The target was the glutathione S-transferase C-terminal domain-containing protein from Alcanivorax.

Target sequence: NALIEQNDNEFKYWLDRYKYADRHVEMTQAEYRQRGEAFLQVLESLLESRAYLFGDAPTIADIGVMPFVRQFAHVDRDVFSQLPYPNLQRWLQGWLELPLFLQTMIKLPVWQEGEEVVVFPARP

Starting minibinder sequence: SELEMFQYLFQFRLGLLELAEINVNKILDDPDKKYKGIIEYEDKVMKSFRKMVKLYEKGEFEKVYKEGEKFNKKIEKLLKRLKKLN

Every structure and effect on binding described here came from calculation, not from measurement.

In the first round, the binder changes Gly15→Ser + Ile22→Val + Glu76→Asp were predicted to be helpful. Gly15, in the binder's first helix, had only grazed the target's Val118 and Phe120. Serine packed against Phe120 and hydrogen-bonded to the backbone of Val119, plausibly steadying that target loop. Val22 kept isoleucine's contact with the target's Trp111, and position 76 made no lasting contact in either form. Serine was the likeliest contributor, though it was not tested alone. This variant became the working design.

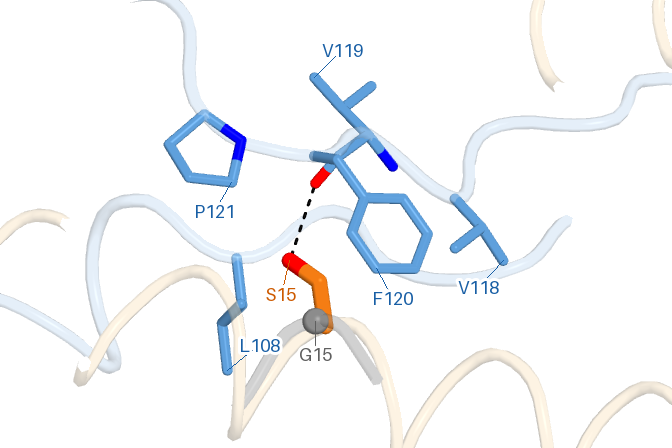
Gly15→Ser beside target residues Val118, Val119 and Phe120, with the old side chain in gray, the new in orange and the target in blue. Each close-up shows one of several predicted models, with close polar atoms joined by dashes; the description keeps to bonds found in a majority of the models.

Round 2 introduced Tyr8→Ala + Glu21→Gln + Asn86→Gln, and predicted affinity decreased sharply. No reliable binding arrangement emerged, so only the old contacts offered clues. The binder's Tyr8 had rested on the target's Pro121, while its Glu21 had formed a salt bridge with the target's Lys19 and a hydrogen bond with Tyr20. Removing either the ring or the charge could have been costly. Asn86, at the binder's end, had no steady partner. The changes were dropped.

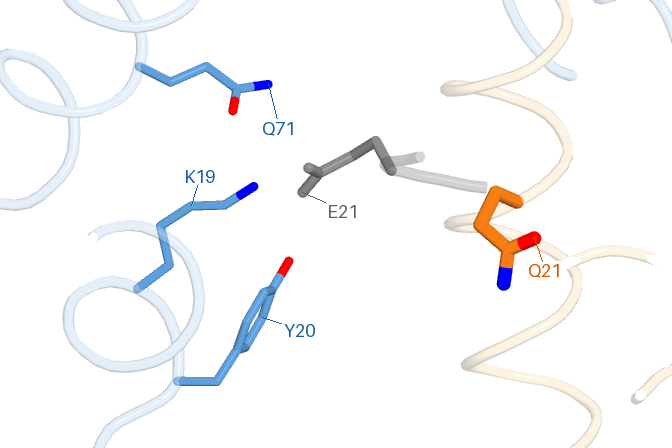
Glu21→Gln near target residues Lys19, Tyr20 and Gln71, with the designs superimposed.

Phe6→Leu + Ser15→Leu + Leu16→Ala, in round 3, was predicted to be harmless but no improvement. The binder's Phe6 had touched the target's Pro58, Thr59, Ile63 and Leu100, whereas leucine reached Ile60 and Ile63. Leu15 gave up serine's hydrogen bond but packed against the target's Leu108 and Phe120, perhaps a fair exchange. Position 16 merely brushed Phe120 before and after. The working design was kept.

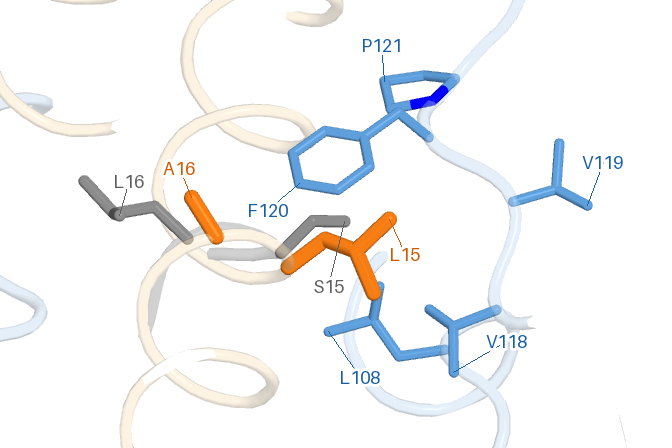
Ser15→Leu + Leu16→Ala with target residues Leu108, Val119 and Phe120.

The calculation strongly disfavored round 4, Phe6→Leu + Glu21→Lys + Glu69→Asn, which was discarded. Leu6 made the same contacts as in the tolerated round 3 variant, directing suspicion elsewhere. The binder's Lys21 lost glutamate's bonds to the target's Lys19 and Tyr20 and hardly reached Gln71. A positive charge near Lys19 was probably unwelcome. In the binder's third helix, however, Asn69 also lost glutamate's packing on the target's Arg123, so the charge reversal could not take all the blame.

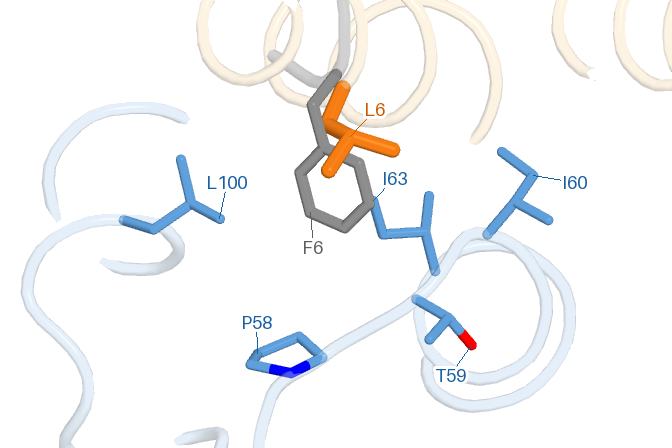
Phe6→Leu among target residues Pro58, Thr59, Ile60, Ile63 and Leu100.

Round 5, Val24→Ile + Arg50→Phe + Asn72→Thr, was predicted to destabilize the complex. Phe50, in the binder's second helix, still lay against the target's Ile4, Glu5 and Asp8, but could not replace arginine's salt bridge to Asp8. An uncharged ring seemed a poor match for this acidic patch. Thr72 traded a hydrogen bond to the backbone of the target's Pro121 for packing on Phe120. Ile24 added the target's Asp16 to its existing Tyr20 contact, but the set was not adopted.

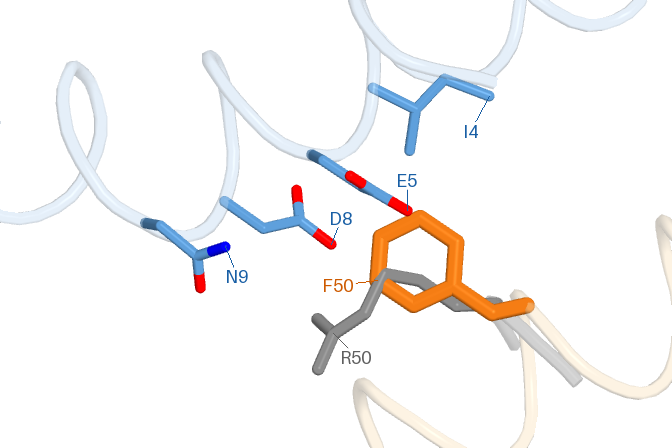
Arg50→Phe facing target residues Ile4, Glu5 and Asp8.

With Glu4→Ala + Glu42→Gln + Tyr65→Ile in round 6, predicted affinity fell steeply, and the binder could not be placed with confidence. Its Glu42 had formed a salt bridge with the target's Lys12, despite lying near the like-charged Asp16. Its Tyr65 had packed on the target's Arg123 and Pro124, a contact the shorter, branched isoleucine might not reproduce. Glu4 had no persistent contact, leaving the other changes as the likelier causes. None was retained.

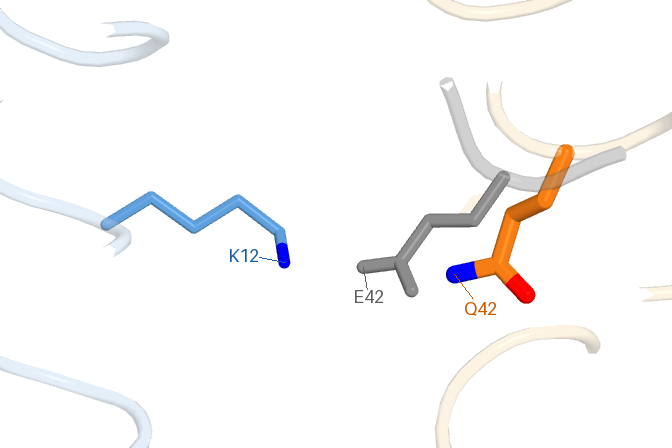
Glu42→Gln next to the target's Lys12, with the designs superimposed.

Round 7 combined Gln11→Glu + Leu14→Phe + Glu42→Ala and was predicted to be very harmful. Again the model gave no dependable complex. The binder's Leu14 had fitted among the target's Pro67, Thr104, Met105 and Leu108, where a rigid ring may have been too bulky. Glu11 introduced a charge where glutamine had packed on the target's Thr104 and Pro121, and Ala42 could not pair with Lys12. With each change a plausible liability, the working design stood.

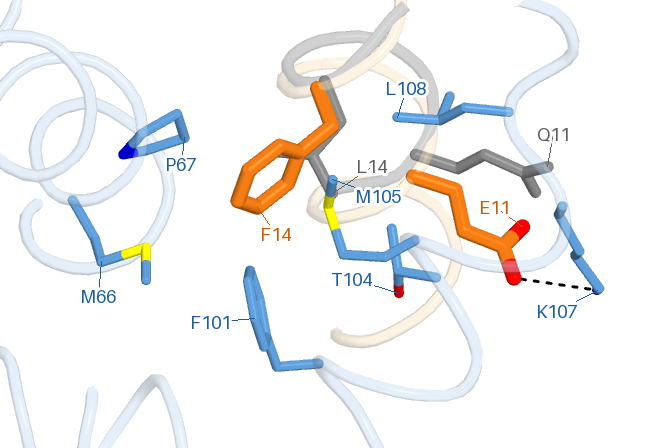
Leu14→Phe + Gln11→Glu with target residues Pro67, Thr104, Met105 and Leu108.

In round 8, Phe10→Val + Phe12→Tyr was heavily disfavored by the calculation and rejected. The binder's Phe10 had occupied a largely hydrophobic pocket formed by the target's Ile63, Met66, Trp95, Leu100, Phe101 and Thr104. Valine would probably have left much of it empty. Tyr12 added a hydroxyl to a ring that had packed against the target's Phe120 and Pro121. The resulting structure was too uncertain to show which change mattered more.

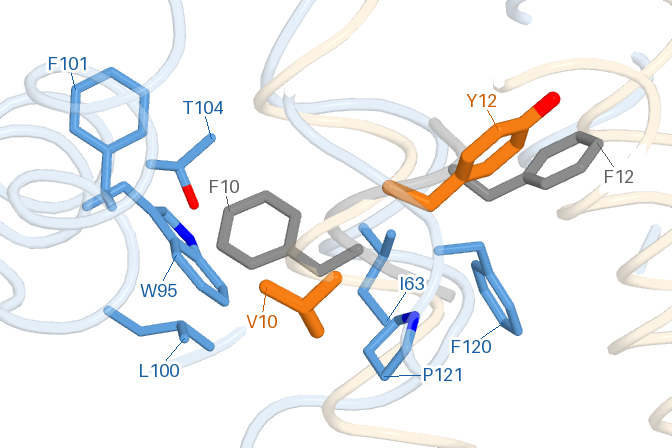
Phe10→Val + Phe12→Tyr with target residues Ile63, Trp95, Phe101, Phe120 and Pro121.

Predicted affinity held steady in round 9, with Phe6→Leu + Ser15→Gln. Leu6 again settled against the target's Ile60 and Ile63. The binder's Gln15 preserved the hydrogen bond to the target's Val119 backbone and packed on Leu108, Val119 and Phe120. Elsewhere, the binder's Leu14 lost the target's Met105, and its Val22 lost Trp111. Position 15 appeared to have room for a longer side chain, but without a net gain the changes were not kept.

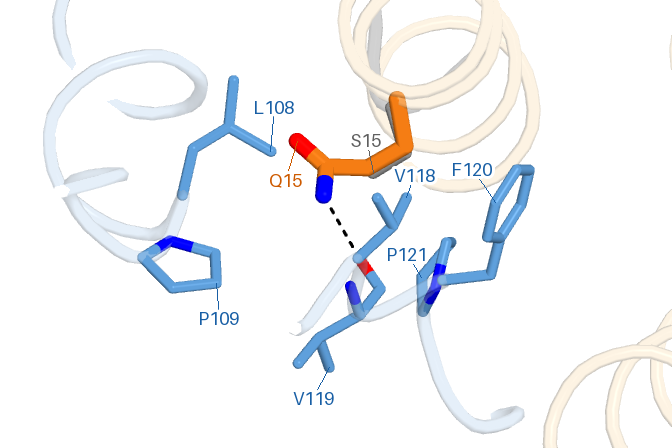
Ser15→Gln alongside target residues Leu108, Val119 and Phe120.

Phe12→Lys + Phe49→Ala, tried in round 10, was predicted to destabilize the complex severely and was set aside. No trustworthy placement was found. Lysine put a flexible, charged chain where the binder's ring had met the target's Phe120 and Pro121. Alanine removed the ring that had covered the target's Ile4 and Gly64. Both changes sacrificed nonpolar surface, which might also have weakened packing between the binder's own helices.

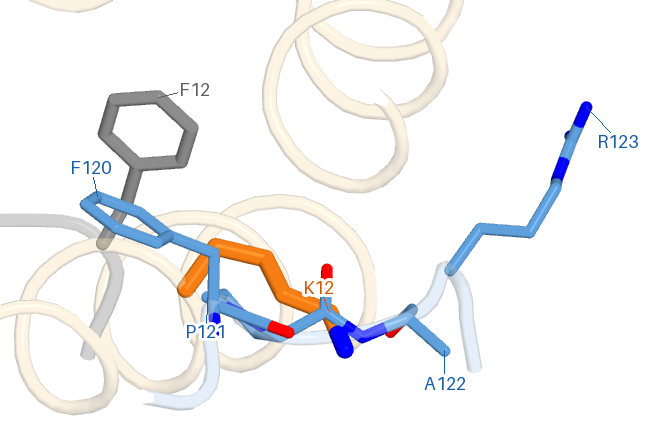
Phe12→Lys near target residues Phe120 and Pro121, with the designs superimposed.

Round 11 brought Phe10→Tyr + Glu42→Gln + Glu62→Lys and a large decrease in predicted affinity. The docking was unreliable, so explanations rested on the earlier structure. Tyr10 would have carried a hydroxyl into the target's hydrophobic pocket, and Gln42 lacked the charge to pair with the target's Lys12. Lys62 turned the binder's salt-bridge partner for the target's Arg123 into a potentially repulsive one. The working design remained in place.

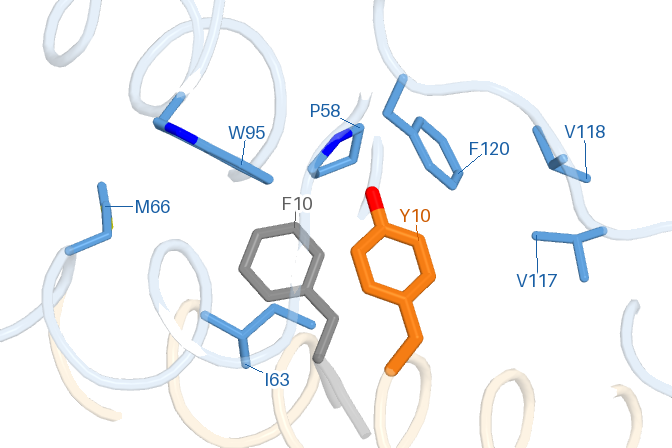
Phe10→Tyr with target residues Ile63, Met66 and Trp95.

For round 12, Tyr8→Lys + Phe10→His + Val45→Ile, the prediction was markedly harmful, with no well-defined complex. Histidine offered a smaller, more polar ring to the pocket around the target's Met66 and Trp95. Lys8 removed the binder's aromatic contact with the target's Pro121, and Ile45 added bulk where valine had touched Phe120. The set was abandoned. Valine, tyrosine and histidine at binder position 10 had each accompanied a large predicted loss, suggesting a need for a large nonpolar side chain, although none was tested alone.

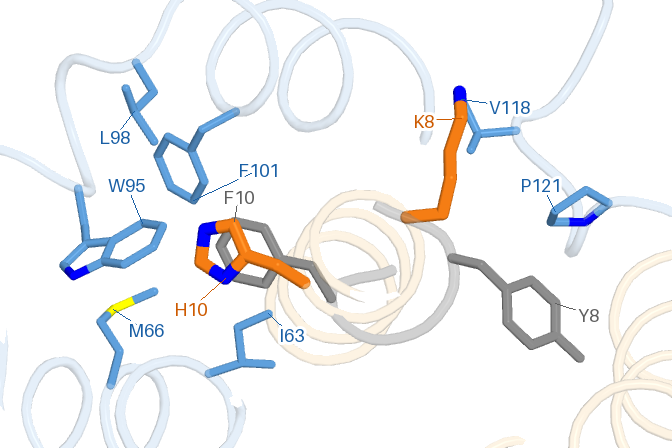
Phe10→His + Tyr8→Lys with target residues Ile63, Met66, Trp95, Phe101 and Pro121.

The calculation was indifferent to round 13, Val22→Ile + Lys26→Asn. Restoring isoleucine at binder position 22 kept the contact with the target's Trp111 and added Val118. Asn26 lost lysine's salt bridge to the target's Glu116 and found no new partner. Either the effects offset each other or both were small. The working design retained Val22 and Lys26.

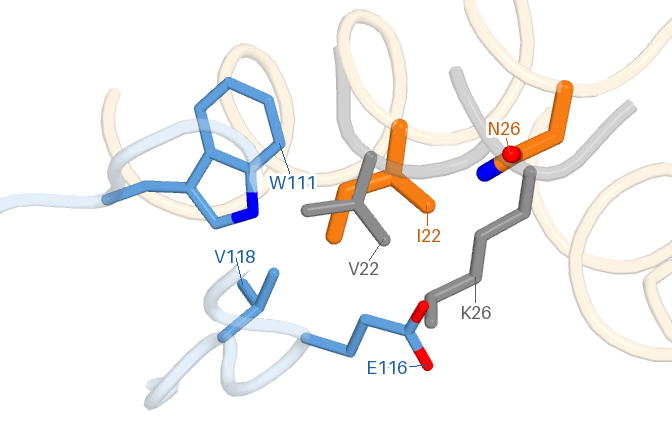
Val22→Ile + Lys26→Asn near target residues Trp111, Glu116 and Val118.

In round 14, Glu57→Tyr + Phe71→Ile was predicted to be neutral and was not carried forward. The binder's Glu57 had only skimmed the target's Asn1 and Ile60, whereas tyrosine packed on Ile60. Meanwhile, Ile71 lost the contact that phenylalanine had made with the target's Phe120. Packing gained by the binder's second helix may have balanced packing lost by its third.

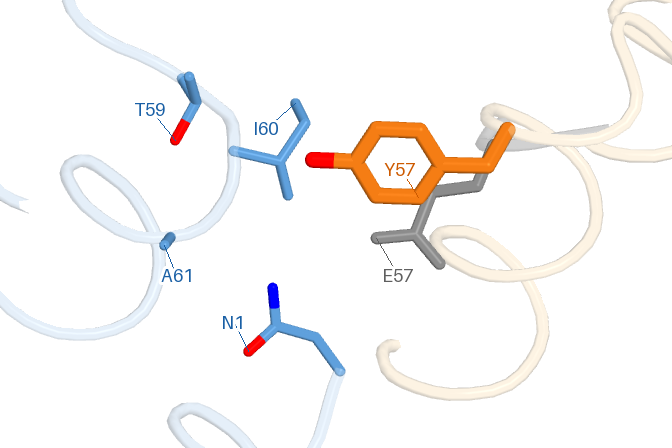
Glu57→Tyr beside target residues Asn1, Thr59 and Ile60.

Round 15 paired Leu19→Gln + Ile39→Met, and predicted affinity increased substantially. The binder's Leu19 had packed on the target's Val118 and Phe120. Glutamine instead touched Leu108 and hydrogen-bonded to the backbones of Pro109 and Val119. Its amide can both donate and accept hydrogen bonds, which plausibly suited the exposed backbone of these loop segments. The binder's Met39 reached the target's Asp16 and Tyr20, where the shorter isoleucine had made no steady contact.

The binder also shifted on the target. Its Glu18 gained a salt bridge to the target's Arg70, and its Leu14 exchanged Leu108 for Phe101. The benefit therefore belonged to the pair and perhaps to this repositioning. The variant became the working design.

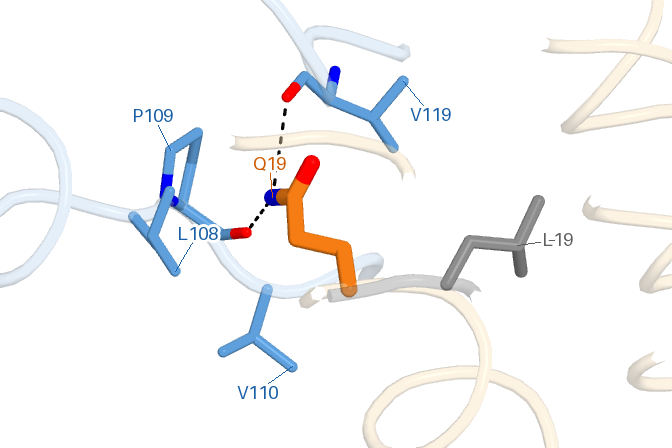
Leu19→Gln among target residues Leu108, Pro109, Val110 and Val119, with the designs superimposed.

Lys33→Leu + Tyr56→Phe + Gly68→Asn, in round 16, was predicted to stabilize the complex. Gly68, in the binder's third helix, had made no stable contact, but asparagine packed on the target's Val119 and hydrogen-bonded to the backbone of Phe120. Phe56 kept tyrosine's contact with the target's Ile60, and position 33 had no steady partner either way. Elsewhere, the binder's Glu21 regained its salt bridge to Lys19, while its Asn72 lost a hydrogen bond to the target's Val119 backbone. Asn68 offered the most direct explanation, though not an isolated one. All three changes entered the working design.

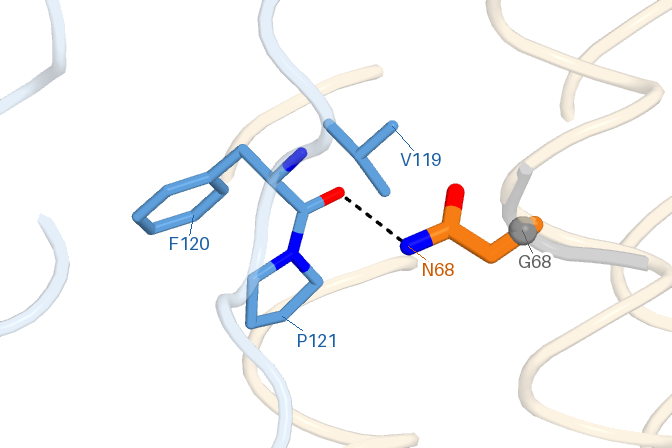
Gly68→Asn against target residues Val119, Phe120 and Pro121.

Round 17, Ser15→Leu + Asn72→Glu, left predicted affinity essentially unchanged. The binder's Ser15 had packed on the target's Phe120, while leucine instead touched Thr104, Lys107, Leu108 and Val119. Glu72 packed on Phe120, giving up asparagine's contacts with the target's Val117 and Val119. As in round 3, a larger residue at binder position 15 brought no evident advantage, and the changes were not adopted.

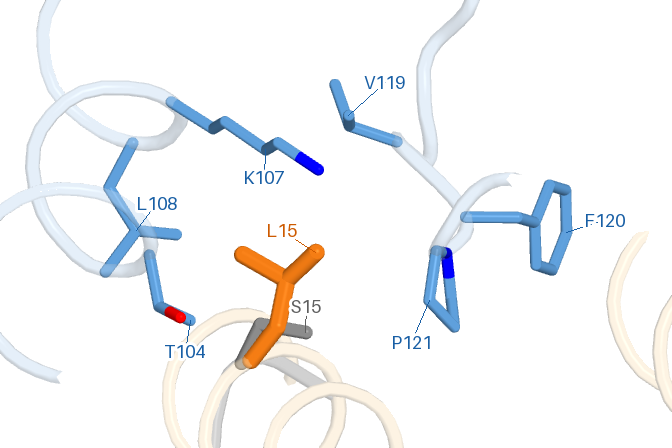
Ser15→Leu with target residues Thr104, Lys107, Leu108, Val119 and Phe120.

The best design overall came from round 16. It carried Gly15→Ser + Leu19→Gln + Ile22→Val + Lys33→Leu + Ile39→Met + Tyr56→Phe + Gly68→Asn + Glu76→Asp, had a confidently modelled interface and was predicted to bind far more strongly than the starting design.

Final minibinder sequence: SELEMFQYLFQFRLSLLEQAEVNVNKILDDPDLKYKGIMEYEDKVMKSFRKMVKLFEKGEFEKVYKENEKFNKKIDKLLKRLKKLN

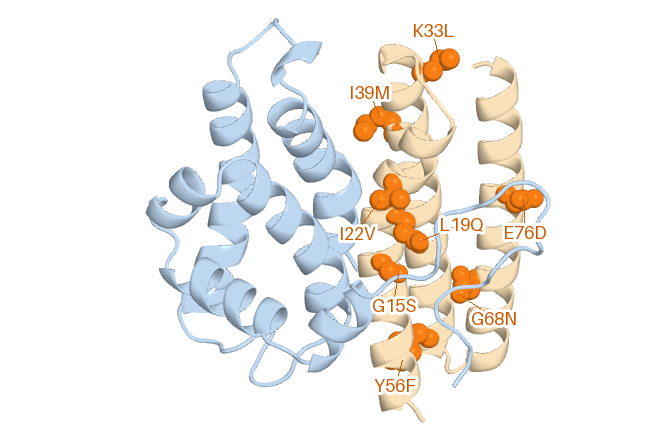
The whole final complex, with the target pale blue, the binder pale orange and side chains that differed from the start as orange spheres.

Taken together, with the caution that changes were always tested in groups, the predictions favored a hydrophobic core on the binder's first helix. Phe10 filled the target pocket around Met66, Trp95 and Phe101, Leu14 lay against Pro67 and Met105, and aromatic residues at binder positions 8 and 12 met the target's Pro121. Around this core they favored complementary charges: binder Glu21, Glu42 and Glu62 opposite target Lys19, Lys12 and Arg123, and binder Arg50 opposite target Asp8, which the untested Arg13 also engaged.

The improvements coincided with polar side chains at binder positions 15, 19 and 68 reaching the backbone of the target's C-terminal loop, and with a long, flexible Met39 reaching the target's Tyr20. Binder positions 6, 15 and 22 tolerated the alternatives tried. The predictions argued against shrinking Phe10 or making it polar, enlarging Leu14, stripping the rings from positions 8, 12, 49 or 65, and neutralizing or reversing the binder charges paired with the target's Asp8, Lys12, Lys19 and Arg123.